# Antibody substitutions at the surface of a putative Se/S carrier protein

The binder covers a helix, the loop leading into it, and an adjoining patch formed by a strand and the C-terminal tail of its target, a putative Se/S carrier protein-like domain-containing protein from Bacillota. The binder is an antibody Fv, numbered sequentially along each chain. All structures and binding outcomes are computed, and none is measured.

Target sequence: MLHYLLMCRSLTYAQRASRALERIGITAIITKAPKSATGQGCSYCVKVSEKNLTRSIATLNTAGLGPTRIFLVLDDGSVQEVS

Starting design: VH: QVQLQQSGPGLVKPSGTLSLTCAVSGASIGSDYYSSWVRQSPGRGLEWIGGIFSDGQTYYSPSLKSRVTMSVDQPKNQFSLHLTSVTAADTAVYYCARFNFVSAYWGQGTLVTVSS VL: DIQLTQSPSSLSVSVGDRVTITCRASQAINKFLAWYQQKPGKAPKLLLYAASNLQSGVPSRFSGSGSGTDFTLTISSLQPEDFATYYCQHGYGIYFFGGGTKVEIK

Folding the sequences together gives this model.
Amino acid sequence: MLHYLLMCRSLTYAQRASRALERIGITAIITKAPKSATGQGCSYCVKVSEKNLTRSIATLNTAGLGPTRIFLVLDDGSVQEVS
Amino acid sequence: QVQLQQSGPGLVKPSGTLSLTCAVSGASIGSDYYSSWVRQSPGRGLEWIGGIFSDGQTYYSPSLKSRVTMSVDQPKNQFSLHLTSVTAADTAVYYCARFNFVSAYWGQGTLVTVSS
Amino acid sequence: DIQLTQSPSSLSVSVGDRVTITCRASQAINKFLAWYQQKPGKAPKLLLYAASNLQSGVPSRFSGSGSGTDFTLTISSLQPEDFATYYCQHGYGIYFFGGGTKVEIK
Repeated sequence: MLHYLLMCRSLTYAQRASRALERIGITAIITKAPKSATGQGCSYCVKVSEKNLTRSIATLNTAGLGPTRIFLVLDDGSVQEVS
Repeated sequence: QVQLQQSGPGLVKPSGTLSLTCAVSGASIGSDYYSSWVRQSPGRGLEWIGGIFSDGQTYYSPSLKSRVTMSVDQPKNQFSLHLTSVTAADTAVYYCARFNFVSAYWGQGTLVTVSS
Repeated sequence: DIQLTQSPSSLSVSVGDRVTITCRASQAINKFLAWYQQKPGKAPKLLLYAASNLQSGVPSRFSGSGSGTDFTLTISSLQPEDFATYYCQHGYGIYFFGGGTKVEIK
């Protein structure tokens, strides 16, 4: 199942982003950033389903919580940056 | 193949309501796309009017917000634009468009003239 | 509100020229910027998304760069079919377009 990871500046930003998306009915799971993407081991992402990417970006950008990087996770688990 | 087909009248009287509909084929209106209307006055640039998600969440251009309404008809796989109290300044080519992060699809455009 | 300022508003160029068009956002928008090409009588066509990612089917002579507030579209060697108006666009929950850049062939 395809999904996206929305990279956040910190765990605090990821928590705020997750709450903002949940308020509008979007499931937004906090997870660690992919190793291939991080220069540090503490980066966090919000996971959203494929169908919710566009709405999630619009919602977060409007709230000042827009992601720094965006990754597509394919069915085989491989990760590609799309930002 | 995703295709957007516009319909609606090309002539509207001043103070009347401009109404356009965009029919989507090759994809569900409920997919992850921002269904939007954009217009272009003769010899001018593109102007975003507003957008709507399939759950009814809308965003409108601040300059048009008081006069614009958009809606989605999921059973018909269509979305619509209504712009009230039109004047000659609203004469433009109107496009429906659907955007996501990585792609854009556009309708054919409808010239709408506001004239008596 | 985020405003996008394109420059130049127009330019006259020859086939084979390198063309550079700029778009400046009034506030930082990360890489949430797209570029469109519009030919007379047609709807706009998406060229690049997220500042630098080339859309499928778009020739490799088109490229984009930038992050934050300053963005550039480059055509490395202009072709006759590249006569068009180019627009930048950002998505920040409310979508705005730049004023456009008309590229005319000498």

Each variant is built on and compared with the baseline, the best design so far.

## The helix and its flanking loops

Light-chain F32→L replaces a ring that rests on target N61, P67 and I70. The predicted consequence is much worse binding. No reliable pose emerges, so the cause is uncertain, but branched leucine may lack the reach this patch needs.

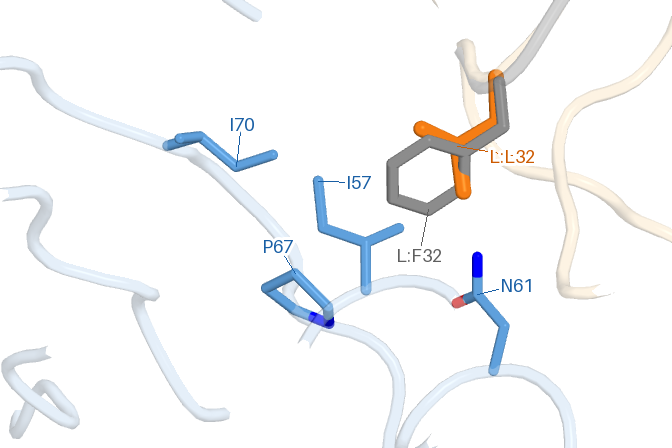
Light-chain F32→L on the baseline pose, with the old side chain gray, the new one orange, and target I57, N61, P67 and I70 blue. Throughout, dashed lines are the polar contacts of just the one model drawn; the discussion ignores those that don't recur across predictions.

Heavy-chain D32→E lengthens an aspartate that contacts target K51 and N52, hydrogen-bonds to the L53 backbone, and bonds through its own backbone to T54. The substitution appears to leave predicted affinity lower. Glutamate retains only the K51 contact and the T54 bond. Its extra methylene probably moves the carboxylate away from the start of the helix, where exposed backbone amides suit an acidic group.

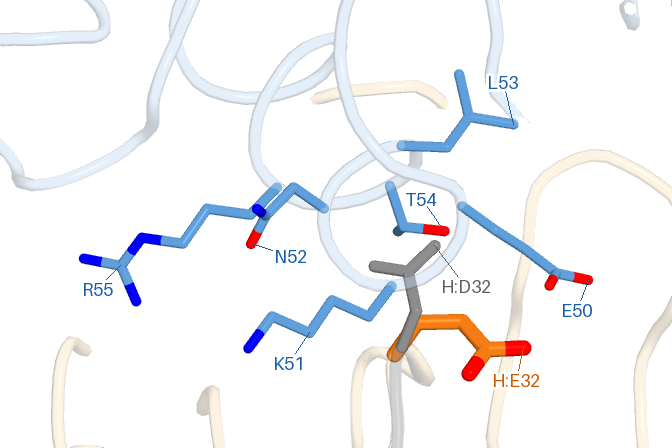
Heavy-chain D32→E with target residues E50 through R55.

Heavy-chain F53→E and light-chain F32→S replace two rings, the first against target T54, R55 and A58, the second against N61, P67 and I70. In short, the prediction is far worse. The complex has no dependable pose. Loss of nonpolar surface is a plausible cause, although the two effects cannot be separated.

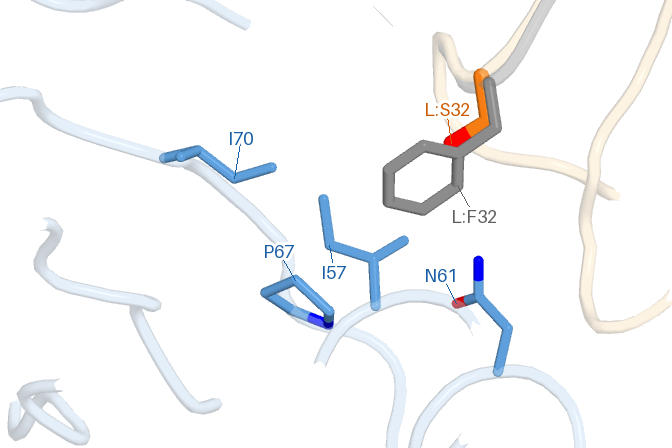
Light-chain F32→S on the baseline pose, with target I57, N61, P67 and I70.

Heavy-chain F53→Q and Y59→R change the ring on target T54, R55 and A58 and a tyrosine that grazes T59 and T62. The variant is predicted to bind about as strongly as the baseline, which is retained. The pose differs, with heavy-chain Q53 brushing target K51 and heavy-chain R59 making no lasting contact. The tie therefore does not show that glutamine can do the ring's job.

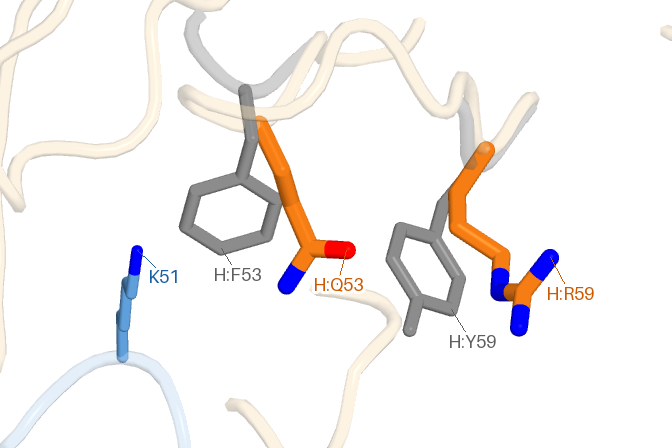
Heavy-chain F53→Q and Y59→R with target K51, the baseline binder laid onto the new pose.

Heavy-chain Y59→T alone shortens the tyrosine that skims target T59 and T62. With it, the binder forms a modelled interaction that roughly matches the baseline's, and the substitution is not kept. Threonine has no stable contact, while light-chain F32 gains target G66 and light-chain A50 loses target S83. The tyrosine seems to contribute little in this background.

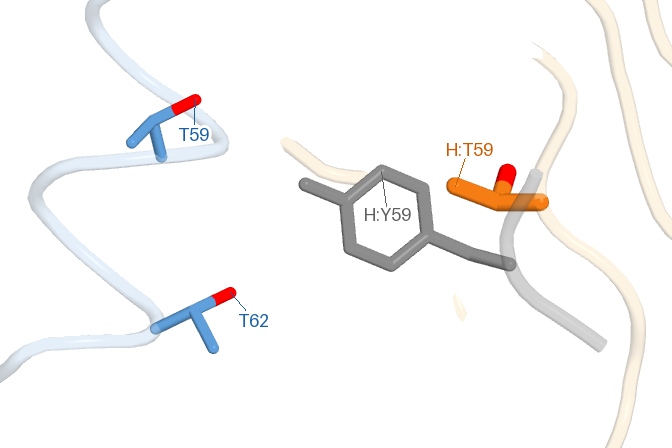
Heavy-chain Y59→T with target T59 and T62.

Heavy-chain F53→T and N100→D alter the ring over target T54, R55 and A58 and an asparagine in slight contact with T54. Predicted binding worsens sharply as a result, and no credible pose is found. Lost ring packing, a new charge near the interface, or both could be responsible.

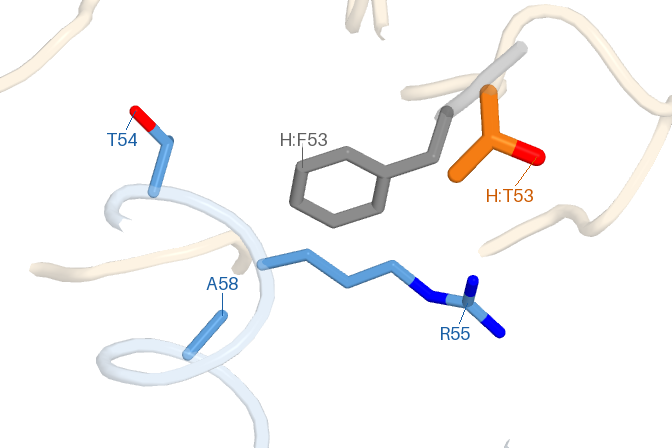
Heavy-chain F53→T on the baseline pose, with target T54, R55 and A58.

Light-chain F32→M puts a flexible side chain in place of the ring on target N61, P67 and I70. This seems to leave computed affinity about where it was, and the baseline stands. Methionine keeps P67 and I70 but gives up N61. The contrast with leucine suggests that reach and shape matter more here than aromaticity.

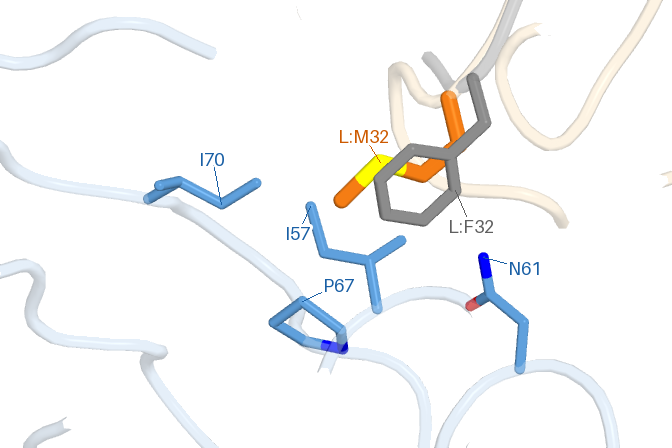
Light-chain F32→M with target I57, N61, P67 and I70.

## CDR-H1 and CDR-H2 along the helix

Heavy-chain Y34→L replaces a tyrosine that only just reaches target T54. In a word, predicted binding is better, and this variant becomes the baseline. Leucine touches T54 just as lightly, but heavy-chain Y59 now lies against target A58. The local contacts do not explain the gain, though a smaller residue may let neighbouring loops settle onto the helix.

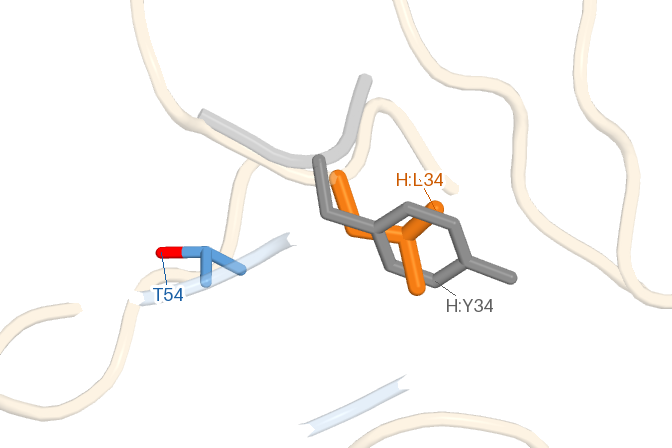
Heavy-chain Y34→L with target T54.

Heavy-chain Y59→L changes a tyrosine that now contacts target A58 and T62. The variant is expected to bind less strongly than the baseline. Leucine makes no persistent contact. Heavy-chain Q57 gains target R55, but heavy-chain D32 loses a bond to the R55 backbone and heavy-chain F101 loses target L53. Given the earlier tolerance of threonine, the tyrosine seems to matter once it is seated on the helix.

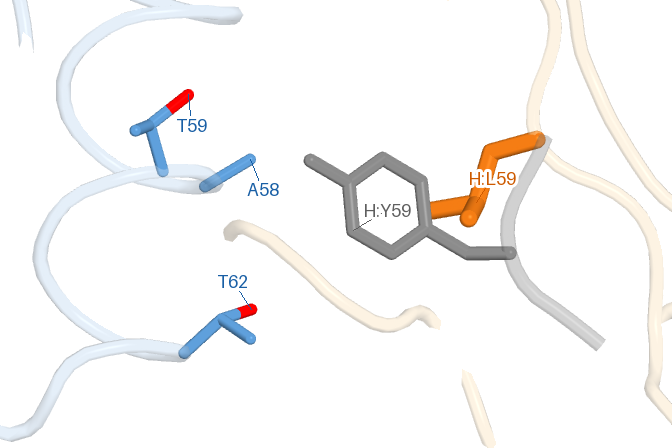
Heavy-chain Y59→L with target A58, T59 and T62.

Heavy-chain D32→L removes a carboxylate that sits by target K51 and N52 and now hydrogen-bonds to the T54 side chain and the backbone of L53, T54 and R55. Carrying leucine, the binder forms a weaker predicted interaction than the baseline. Leucine contacts target E50 and keeps only the bond from its own backbone to T54. Heavy-chain Y59 also loses target T62, and light-chain N30 its bond to target P67. Leucine's inability to cap the helix likely explains the decline.

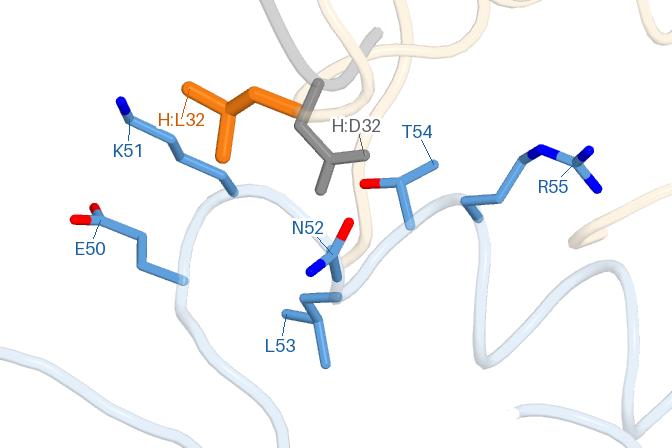
Heavy-chain D32→L with target residues E50 through R55.

Heavy-chain F53→Y adds a hydroxyl to the ring lying on target T54, R55 and A58. The modelled consequence is that binding worsens greatly. Tyrosine contacts R55 and bonds to its backbone, but leaves T54 and A58, while heavy-chain D32 loses backbone-mediated bonds with target L53 and T54. Accommodating the hydroxyl probably disturbs the neighbouring helix cap.

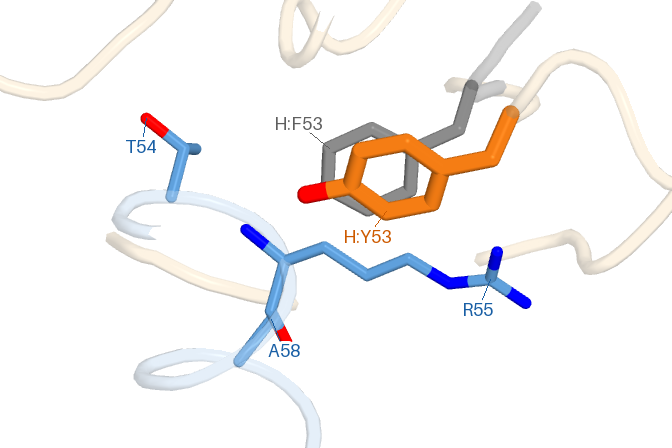
Heavy-chain F53→Y with target T54, R55 and A58.

## The helix face and the strand-and-tail patch

Heavy-chain F101→N and light-chain A50→L replace a ring set among target L53, I57, I70 and V82 and an alanine against S83. Together they appear to leave predicted affinity far lower, with no well-defined pose. A polar amide would suit this hydrophobic patch poorly, and leucine might crowd the tail, but neither effect is isolated.

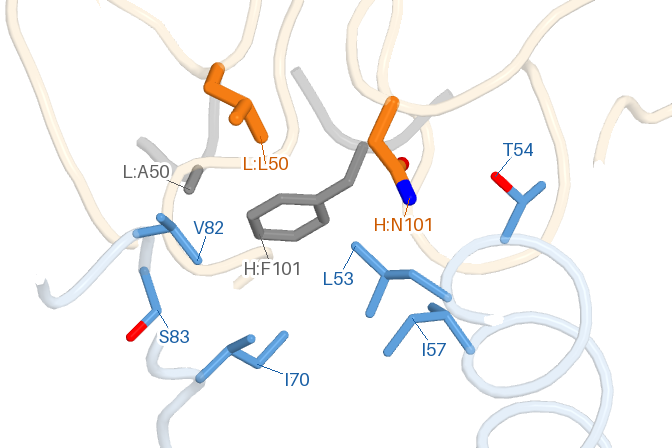
Heavy-chain F101→N and light-chain A50→L with target L53, T54, I57, I70, V82 and S83.

Heavy-chain D55→T and light-chain Y92→L change an aspartate salt-bridged to target R55 and a tyrosine on target I57. Put simply, the prediction is better, and both enter the baseline. Threonine rests against R55, leucine reaches T54 as well as I57, and heavy-chain Q57 now contacts target R55 and bonds to T59. Broader contact with the helix may outweigh the lost salt bridge, though neither substitution can be credited alone.

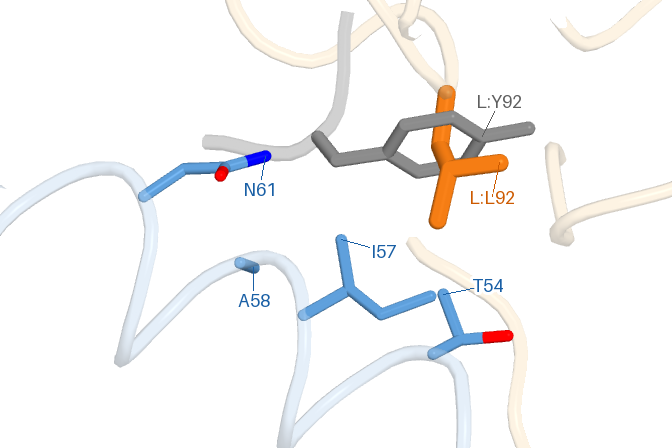
Light-chain Y92→L with target T54, I57, A58 and N61.

Heavy-chain F53→W enlarges the ring that covers target T54, R55 and A58. This variant is predicted to bind far less strongly than the baseline and cannot be placed reliably. Taken with the tyrosine result, this suggests that the baseline pose has little room beyond a phenyl ring.

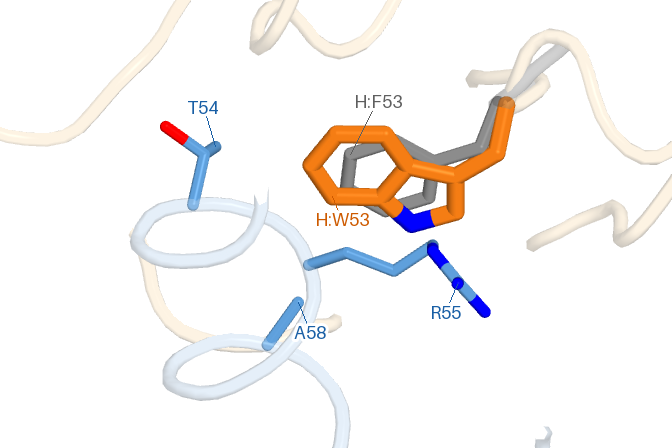
Heavy-chain F53→W on the baseline pose, with target T54, R55 and A58.

Heavy-chain T55→W and F101→M replace the threonine on target R55 and the ring now touching I57, I70, V82 and S83. With both, the computed interaction is much weaker than the baseline's. The pose shifts: tryptophan meets target K51, while methionine contacts Y4 and V82 and bonds through its backbone to E50. Light-chain N53 gains a bond to target Q80, but heavy-chain D32 loses its contact with target N52 and bonds to T54. Either added bulk or the missing ring could be displacing the cap.

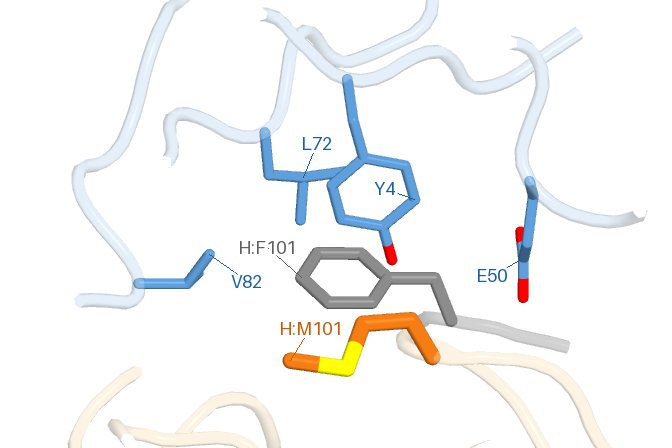
Heavy-chain F101→M with target Y4, E50, L72 and V82, the baseline binder laid onto the new pose.

Heavy-chain Y59→W and light-chain A50→R enlarge the tyrosine on target A58 and T62 and the alanine on S83. As a consequence, predicted binding worsens. Tryptophan keeps A58 and hydrogen-bonds to T62, while arginine keeps S83 and bonds to the V82 backbone. These contacts do not account for the decline.

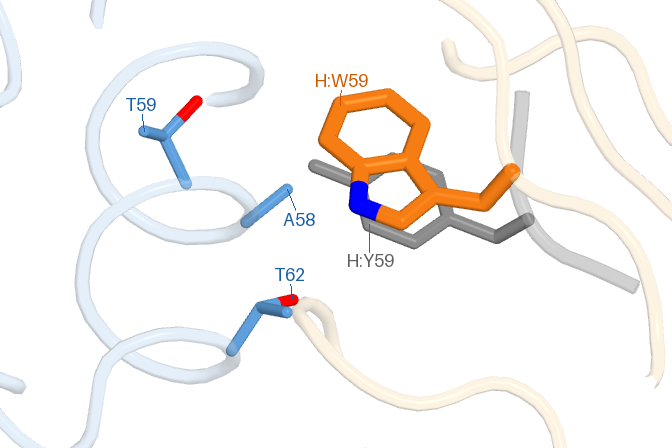
Heavy-chain Y59→W with target A58, T59 and T62.

Light-chain F32→M recurs in the current baseline, where the ring contacts target I57, N61, P67 and I70. Expected affinity again seems little changed, and phenylalanine stays. Methionine now only brushes these residues, so the contacts alone do not explain why it is tolerated.

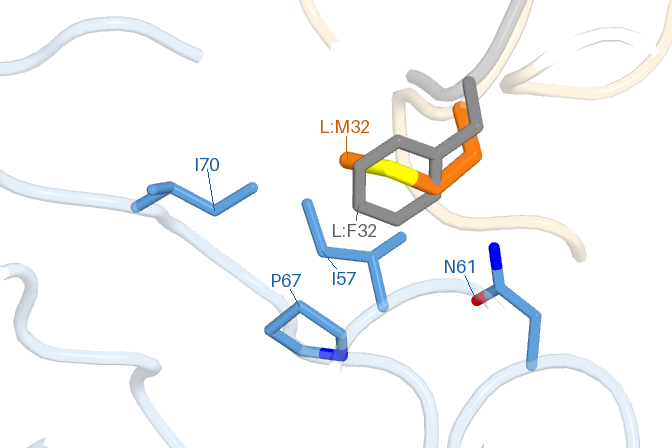
Light-chain F32→M with target I57, N61, P67 and I70.

Heavy-chain V102→F enlarges a CDR-H3 valine that has no consistent contact with the target. In a word, modelled binding is better, and the substitution is kept. The new ring reaches target Y4, L53 and V82, probably extending the hydrophobic contact made by neighbouring heavy-chain F101.

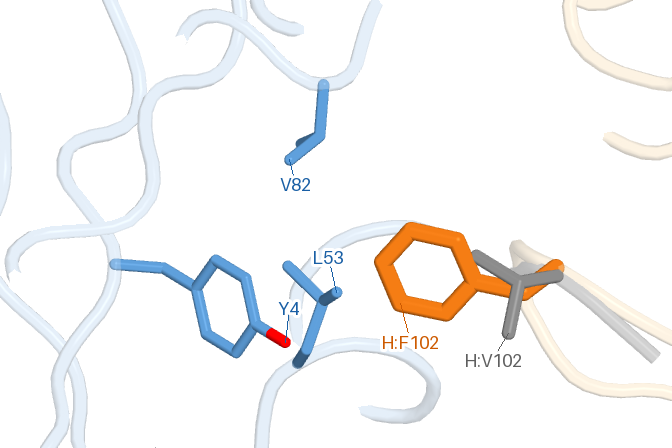
Heavy-chain V102→F with target Y4, L53 and V82.

## The whole interface

The best design carries heavy-chain Y34→L, D55→T and V102→F with light-chain Y92→L. It is predicted to bind far better than the starting design, and its interface is modelled with confidence.

Final design: VH: QVQLQQSGPGLVKPSGTLSLTCAVSGASIGSDYLSSWVRQSPGRGLEWIGGIFSTGQTYYSPSLKSRVTMSVDQPKNQFSLHLTSVTAADTAVYYCARFNFFSAYWGQGTLVTVSS VL: DIQLTQSPSSLSVSVGDRVTITCRASQAINKFLAWYQQKPGKAPKLLLYAASNLQSGVPSRFSGSGSGTDFTLTISSLQPEDFATYYCQHGLGIYFFGGGTKVEIK

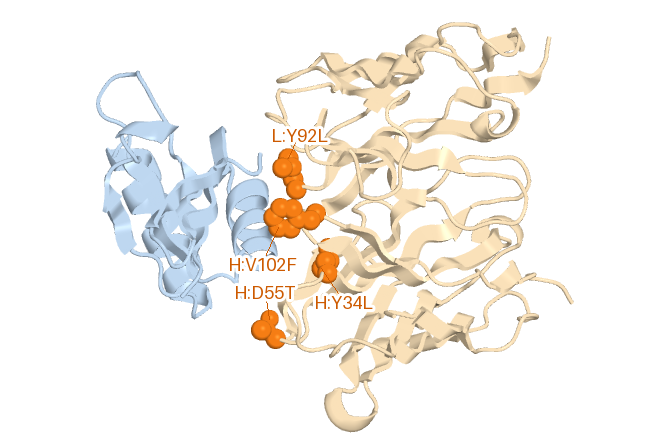
The whole final complex, with the target pale blue, the binder pale orange, and side chains that differ from the start as orange spheres.

The predictions favor a binder that caps the target helix and covers the nonpolar surfaces beside it. Heavy-chain D32 supplies a short carboxylate for the backbone of target L53, T54 and R55. Heavy-chain F53 fits a plain phenyl ring against the helix, with heavy-chain Q57 and Y59 continuing along it. Heavy-chain F101 and F102 together spread aromatic surface over target Y4, L53, I57, I70 and V82, while light-chain position 32 accepts phenylalanine or methionine near target P67 and I70. Leucine is favored over tyrosine at heavy-chain position 34, and heavy-chain T55 and light-chain L92 are favored as a pair.

The predictions disfavor lengthening or removing the capping carboxylate, enlarging heavy-chain F53, and placing leucine at light-chain position 32 or heavy-chain position 59. Both paired substitutions that remove heavy-chain F101 also fare poorly, as does enlarging heavy-chain Y59 and light-chain A50 together. A new hydrogen bond alone does not ensure better predicted binding, and the favored designs add packing while keeping the helix cap in place.